# Nanobody variants against peptide deformylase

The target is bacterial peptide deformylase: MKYKIRYIGDPVLRKVAEPITEFDDKLKNFAEDLIDVMHVEDGIGLAAPQIGISRQIIAVDASELVENEFPRVFVNPQILEASGEWVVEEGCLSIPGVREEVTRPETILLKFQDVVGESFTQEFSGWLSRILQHEIDHLNGILFVDRISPIRRNLLIAQKAIPEKY

The starting nanobody, numbered sequentially along its chain: QVQLQESGGGLVQPGGSLRLSCAASGFTFSSSEMSWVRQAPGEGREWVSSINKDGSSTYYADSVKGRFTIARDNVKNTLYLLMDSLKSDDTAVYYCARFEVFPRYKFSWGQGTQVTVSS

In silico complex, binder last:
């Protein structure tokens, strides 16, 4: 079945995604599909809820921004600690035509698994940290427009750039 | 459309100084993070320096830290790179760059300006 991008207003984007507990060939195949959709959409990252699958897996391609990075997935990611502050203009494949500045920690300590279920705890900073935080929000039903000022968000609603209820 | 025009390159002896400029148009310069990137012959592109939208935060590659200074003039829509204590390893074409990361990586740069450090 072909996956398609889900847009703001779709209830799947507001669900808290389910942890992955089975690390089998179906997960490996889905991880490949998630990366493929990310690349077809020319995206820097993609979370499974954005293609209608409410599971805790995200794909990231930071290869243009971070040396030695490559397209890969992060399974069951959990931010353990966060520090610093960085203001970055964000956009989202699920919210076309909207760009807003978002303040987030610069550095995170992240626990995650790979597709075979091996666990890692690693510190990320800079662009990779920012992309990870954006995608992990999707796993918690959070959209980047939730993190901007209410005044800015209400302006977007008035302009019909995002729906009133999402 | 994004237009970036670099200038100020040239031939300089080791230990010398140069000031690069980049005139920007076709986007809201004062709302954009800006960078300098360089490319030496036969090599990939190397990030040199970045500056946030109001100039309050600057970042440098280790190879240039303490020698190069990035600055911006948001009234004139101009980005600068002041290069001091130049070394032969600094020989490259220098590009003024603007990029968007989310949701899709987009990279815009100018024609570049050649910096040659040679005795």
């Amino acid at each position: 079945m072909k996956y398609k991008i889900r847009y703001i207003g779709d209830p799947v984007l507001r669900k808290v995604a389910e942890p992955i507990t089975e690390f089998d060939d179906k997960l490996k195949n889905f991880a490949e599909d998630l990366i493929d959709v990310m690349h077809v959409e020319d995206g820097i990252g993609l979370a499974a809820p954005q293609i209608g699958i409410s599971r805790q897996i995200i794909a990231v391609d930071a290869s243009e921004l971070v040396e030695n990075e490559f397209p890969r997935v992060f399974v069951n990611p959990q931010i353990l600690e966060a520090s610093g502050e960085w203001v970055v203009e964000e956009g989202c494949l699920s919210i076309p035509g909207v760009r807003e500045e978002v303040t987030r920690p610069e550095t995170i300590l992240l626990k995650f698994q790979d597709v075979v279920g091996e666990s890692f705890t690693q510190e990320f900073s800079g662009w990779l940290s920012r992309i990870l935080q954006h995608e992990i929000d999707h796993l918690n039903g959070i959209l980047f427009v939730d993190r901007i000022s209410p005044i800015r968000r209400n302006l977007l609603i008035a302009q019909k750039a995002i729906p009133e209820k999402y | 459309q994004v237009q970036l025009q670099e200038s100020g390159g040239g031939l300089v002896q080791p230990g010398g100084s140069l000031r690069l400029s980049c005139a920007a148009s076709g986007f809201t310069f004062s709302s954009s993070e800006m960078s300098w990137v360089r490319q030496a012959p036969g090599e990939g592109r190397e990030w040199v320096s970045s500056i946030n939208k109001d100039g309050s935060s600057t970042y440098y590659a280790d190879s240039v830290k303490g020698r190069f200074t990035i600055a911006r003039d948001n009234v004139k829509n101009t980005l600068y790179l002041l290069m001091d204590s130049l070394k032969s390893d600094d020989t490259a074409v220098y590009y003024c760059a603007r990029f968007e990361v989310f949701p899709r990586y987009k990279f815009s740069w100018g024609q570049g300006t050649q910096v040659t450090v040679s005795s």

All structures and binding effects described here are computed predictions, not laboratory measurements.

## 1. F102E

Problem: What happens when the binder's CDR3 loop takes the change F102E?

Solution: Binding is predicted to weaken sharply. F102 nestles among target residues including I44, I131 and H134, whereas the mutant has no reliable placement. Burying a charge in this partly hydrophobic pocket is probably costly.

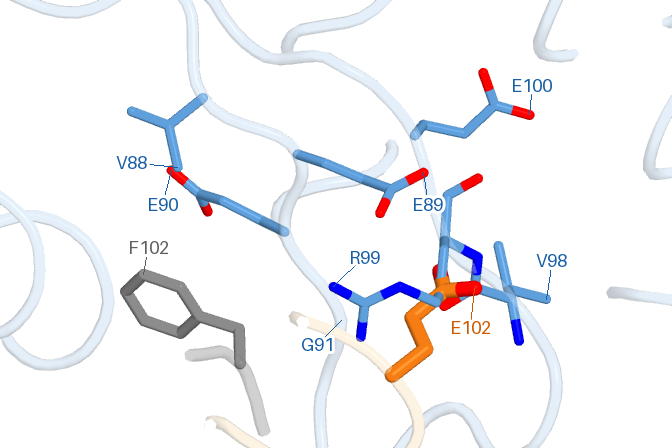
F102E overlaid on the earlier pose near target E90, G91 and R99, with the old side chain gray, the new one orange and target residues blue. Each close-up shows one of several predicted models, with close polar atoms joined by dashes; a bond that most other predictions lack is treated as absent in the text.

## 2. F99Y and R104K

Problem: How do two conservative CDR3 changes, F99Y and R104K, fare?

Solution: The calculation strongly disfavors them. Originally, F99 touches target L65 and W127, and R104 forms a salt bridge with target E41. No dependable complex emerges to show which change is responsible.

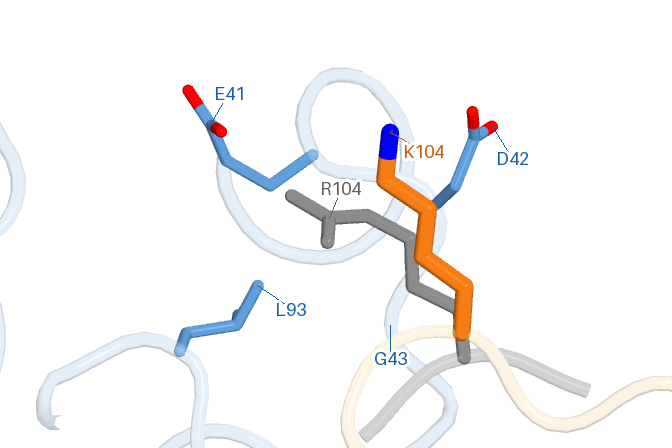
R104K beside target E41, D42 and L93.

## 3. V101S, P103A and R104T

Problem: What do V101S, P103A and R104T do to CDR3?

Solution: They are expected to hurt badly, leaving the binding position uncertain. V101 rests against target L65 and W127, P103 against target G91 to L93, and R104 against target E41. Smaller side chains may leave these surfaces uncovered.

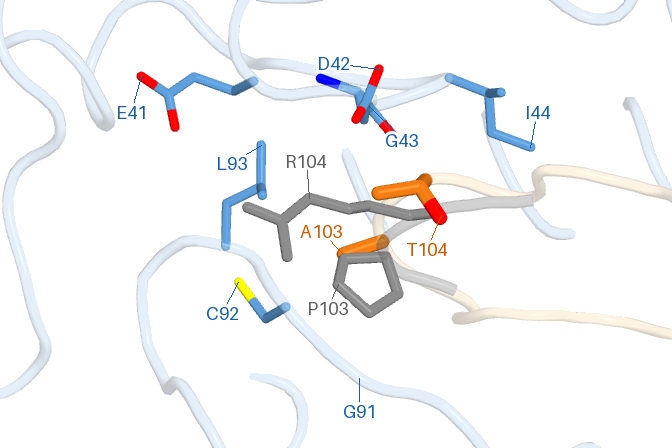
P103A and R104T near target E41, C92 and L93.

## 4. E100W

Problem: Does CDR3 benefit from E100W?

Solution: It is predicted to impair binding. Tryptophan is bulky and cannot reproduce the salt bridge from E100 to target R99. Either could matter, as the mutant cannot be placed confidently.

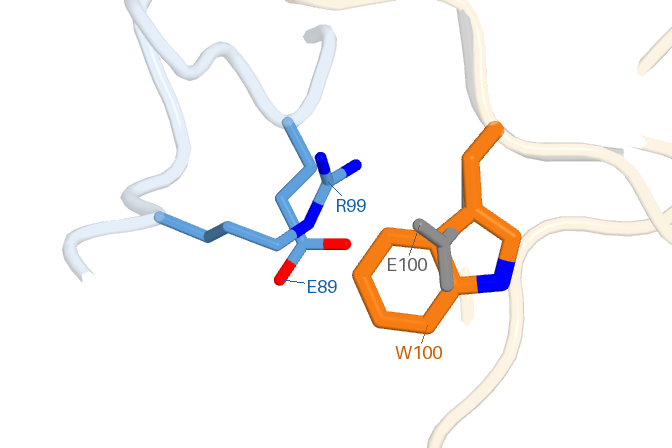
E100W beside target E89 and R99.

## 5. E100Y and P103Y

Problem: What about two CDR3 tyrosines, E100Y and P103Y?

Solution: Predicted binding diminishes greatly, with no convincing complex. The mutant gives up both the acid facing target R99 and the compact proline beside target C92, which may shape the loop. The starting design remains the best so far.

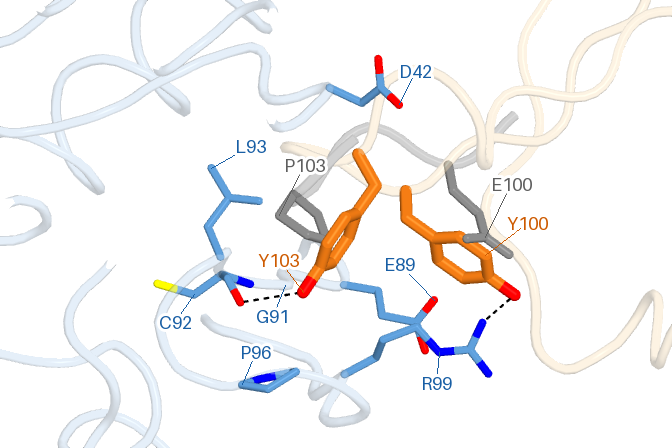
E100Y and P103Y near target C92, L93 and R99.

## 6. S31N, R104K and Y105K

Problem: How does S31N in CDR1 combine with R104K and Y105K in CDR3?

Solution: The trio is predicted to improve binding and is carried forward. Where Y105 leaned on target E64 and L65, K105 forms salt bridges with target D61 and E64 and a backbone hydrogen bond with D42. K104 still pairs with target E41, while N31 makes no lasting contact. Lysine plausibly suits the acidic patch, though its effect is not isolated.

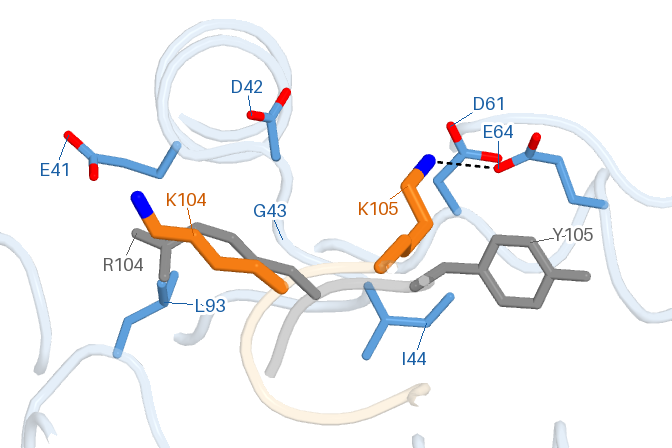
R104K and Y105K among target E41, D42, D61 and E64.

## 7. E100W and K104R

Problem: What follows from adding E100W and K104R to this CDR3?

Solution: The pair is strongly disfavored by the calculation. Beforehand, E100 only grazes target R99 and K104 pairs with target E41; afterward, no trustworthy placement remains. Mutant 4 makes tryptophan the likelier cause.

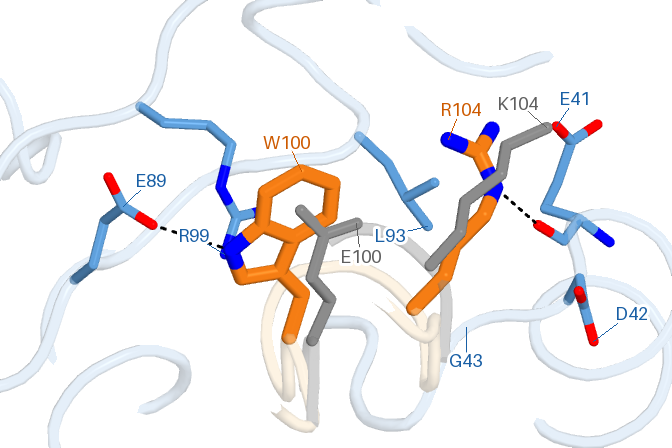
E100W and K104R near target E41, E89 and R99.

## 8. Y59L

Problem: How does CDR2 respond to Y59L?

Solution: This change is predicted to boost binding greatly and is kept. Y59 touches target W86 and hydrogen-bonds to the backbone of target V87, while L59 lies against target W86 and E106. Binder E33 also gains contacts with target V88 and E89, suggesting that the smaller side chain lets this face settle closer.

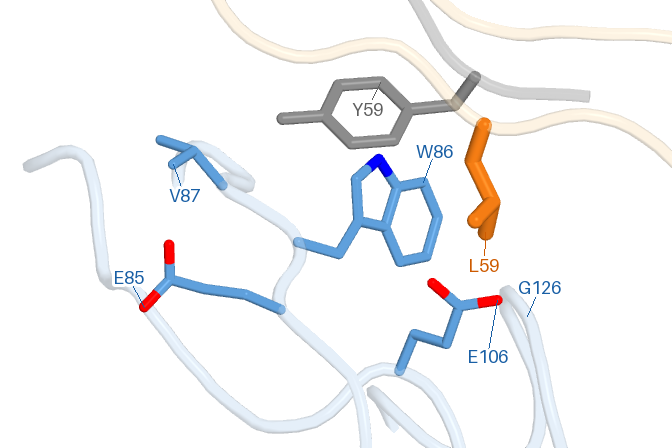
Y59L beside target W86, V87 and E106.

## 9. K104R

Problem: What does K104R do alone in CDR3?

Solution: Predicted binding is essentially unchanged, so lysine stays. Both bases form a salt bridge with target E41. Arginine adds a hydrogen bond to that residue's backbone, without evident benefit.

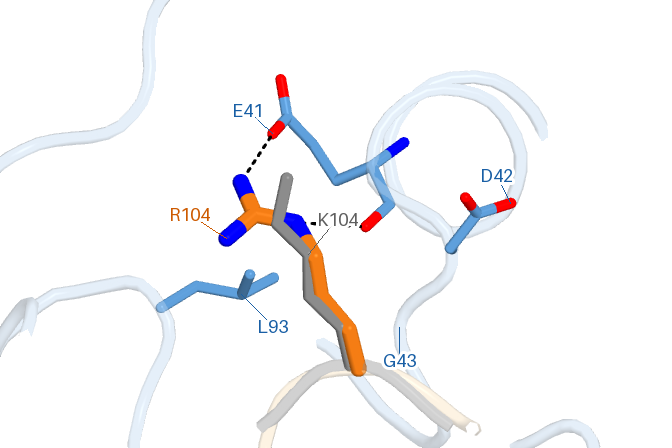
K104R beside target E41, D42 and L93.

## 10. F99L and K104R

Problem: And if F99L accompanies K104R in CDR3?

Solution: Together they are predicted to strengthen binding, and both are kept. R104 again bonds to the backbone of target E41, while L99 loses phenylalanine's contact with target W127 and only brushes L65. Since K104R alone was neutral, F99L or the combination seems responsible, but the contacts do not explain why.

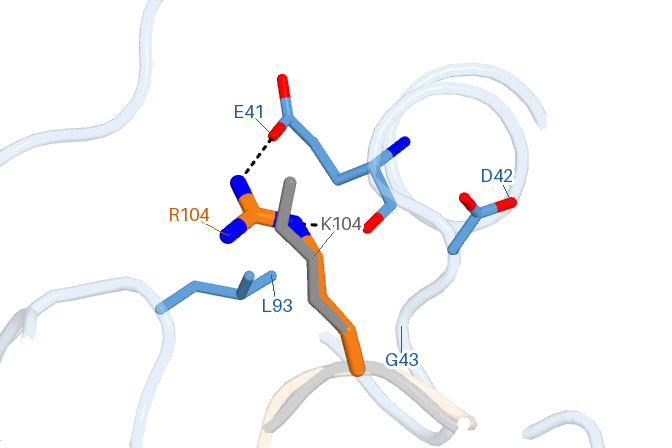
K104R facing target E41, D42 and L93.

## 11. L59Y

Problem: In this setting, what is the effect of L59Y in CDR2?

Solution: It is expected to hurt considerably. Tyrosine still touches target W86 but misses E106, and binder N52 and K53 lose contacts with target E101. As in mutant 8, the smaller leucine appears to fit better.

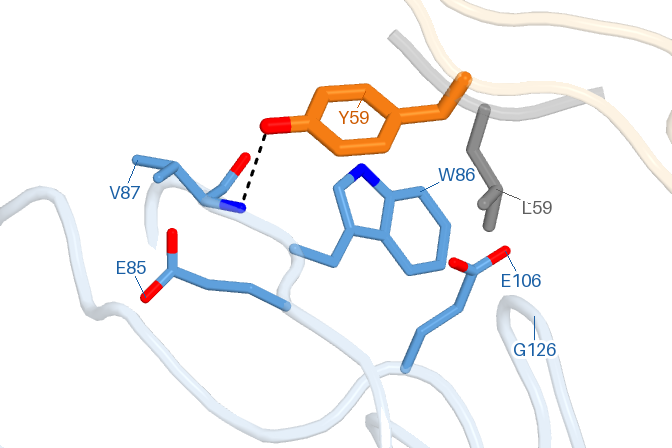
L59Y beside target W86, V87 and E106.

## 12. F107G

Problem: What comes of removing a CDR3 ring with F107G?

Solution: Binding is predicted to weaken. F107 lies against target E64 and L65, whereas glycine holds no stable contact and may loosen the loop. Binder E33 also loses its packing against target V88 and E89.

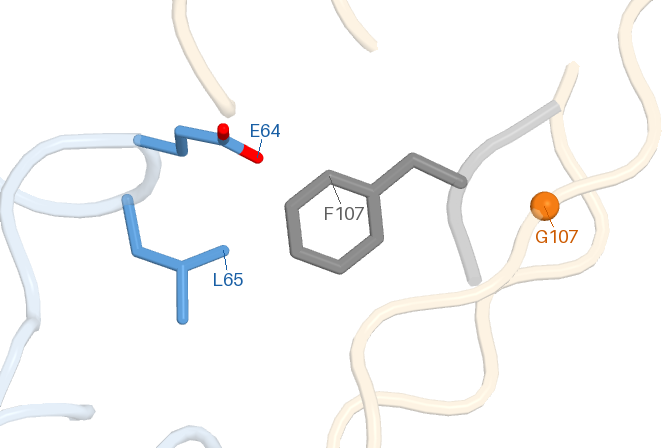
F107G beside target E64 and L65.

## 13. S57T and E100Q

Problem: How do S57T in CDR2 and E100Q in CDR3 fare?

Solution: The calculation disfavors them. T57 loses serine's hydrogen bond to the backbone of target V87, while binder position 100 scarcely reaches target R99 either way. Threonine's branching may be the obstacle, though the changes are not separated.

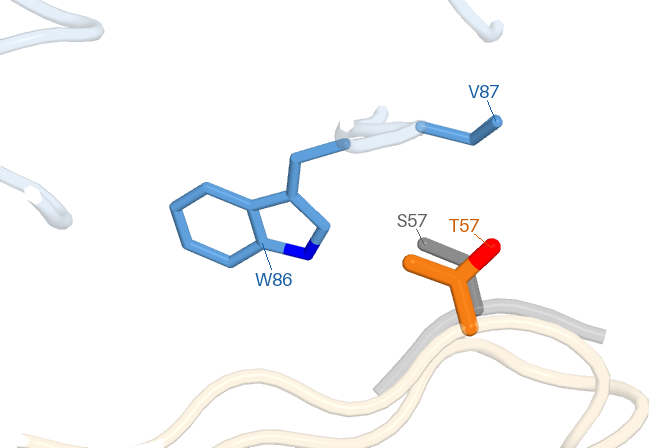
S57T beside target W86 and V87.

## 14. E33F, L59Y and R104K

Problem: What happens with E33F, L59Y and R104K, one in each CDR?

Solution: The set is predicted to impair binding. F33 meets target W127 instead of V88 and E89, Y59 misses target E106, and K104 drops the hydrogen bond to the backbone of target E41. Earlier single changes cast more suspicion on L59Y than on R104K; the contribution of E33F is unclear.

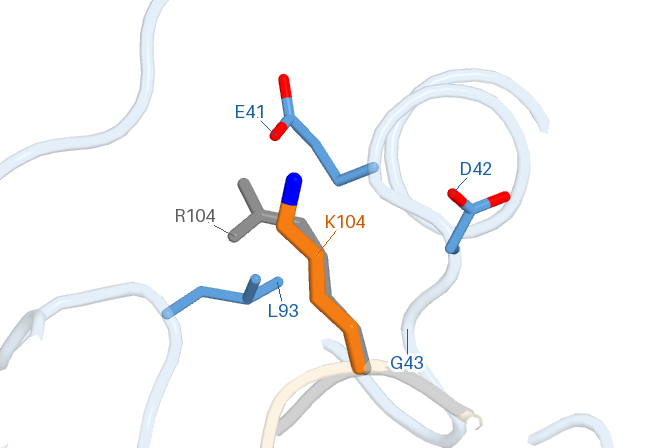
R104K near target E41, D42 and L93.

## 15. E33M and N52D

Problem: What results from E33M in CDR1 with N52D in CDR2?

Solution: Binding is predicted to diminish markedly. M33 trades the hydrogen bond to the backbone of target E89 for contact with target W127. D52 loses asparagine's bond to target E101, perhaps because the two acids repel.

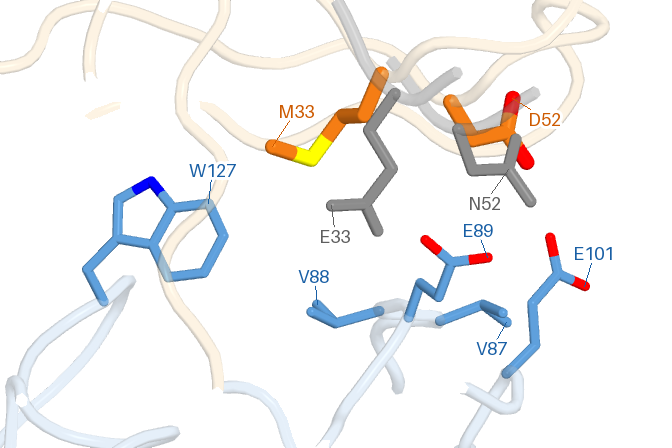
E33M and N52D near target E89, E101 and W127.

## 16. S57Y, F102G and P103Q

Problem: How does S57Y in CDR2 combine with F102G and P103Q in CDR3?

Solution: The calculation heavily disfavors this mutant and cannot place it reliably. It replaces the serine bonded to target V87, the ring against target I131 and H134, and the proline beside target C92. Any of these losses could contribute.

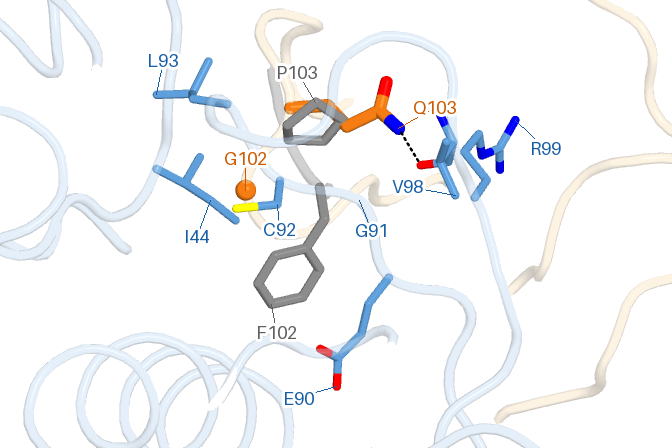
F102G and P103Q near target I44, G91 and C92.

## 17. F102T and F107Y

Problem: What do the CDR3 changes F102T and F107Y bring?

Solution: They are predicted to weaken binding severely. T102 touches only target R99, and Y107 retains target E64 but loses L65. The vacated pocket is probably the larger cost, consistent with mutant 1.

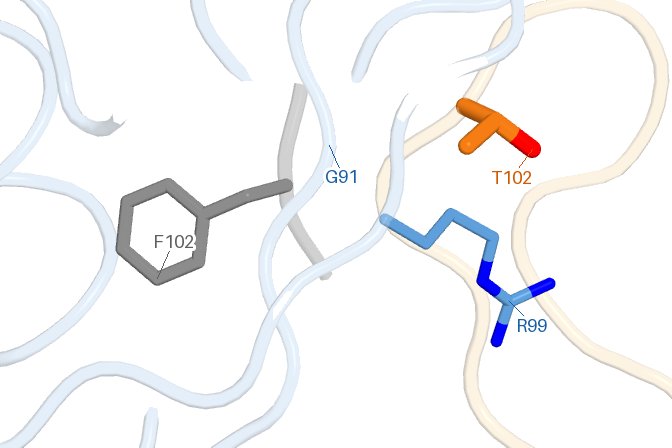
F102T near target G91 and R99, with the old binder overlaid on the new pose.

## What this target wants

The best design overall is mutant 10, which carries S31N, Y59L, F99L and Y105K and is predicted to bind far better than the start: QVQLQESGGGLVQPGGSLRLSCAASGFTFSNSEMSWVRQAPGEGREWVSSINKDGSSTLYADSVKGRFTIARDNVKNTLYLLMDSLKSDDTAVYYCARLEVFPRKKFSWGQGTQVTVSS

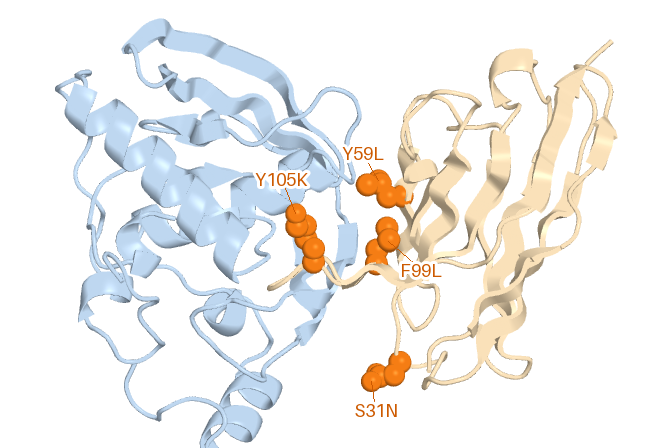
The final complex, with the target pale blue, the binder pale orange and side chains that differ from the start as orange spheres.

The predictions favor a CDR3 with a hydrophobic center. Binder F102 fills the pocket lined by target I44, I131 and H134, flanked by V101 and P103, while binder F107 covers target E64 and L65. Positive charges suit the neighboring acids: arginine or lysine at binder position 104 for target E41, and lysine at 105 for target D61 and E64.

Outside CDR3, the calculation prefers leucine to tyrosine at binder position 59, against target W86. It also favors designs that keep the polar binder residues E33, N52 and S57, which hydrogen-bond to target E89, E101 and V87, respectively.

The predictions argue against small or charged replacements for binder F102, tryptophan at 100 and glycine at 107. Every mutant replacing binder P103 is also disfavored, although each carries other changes too.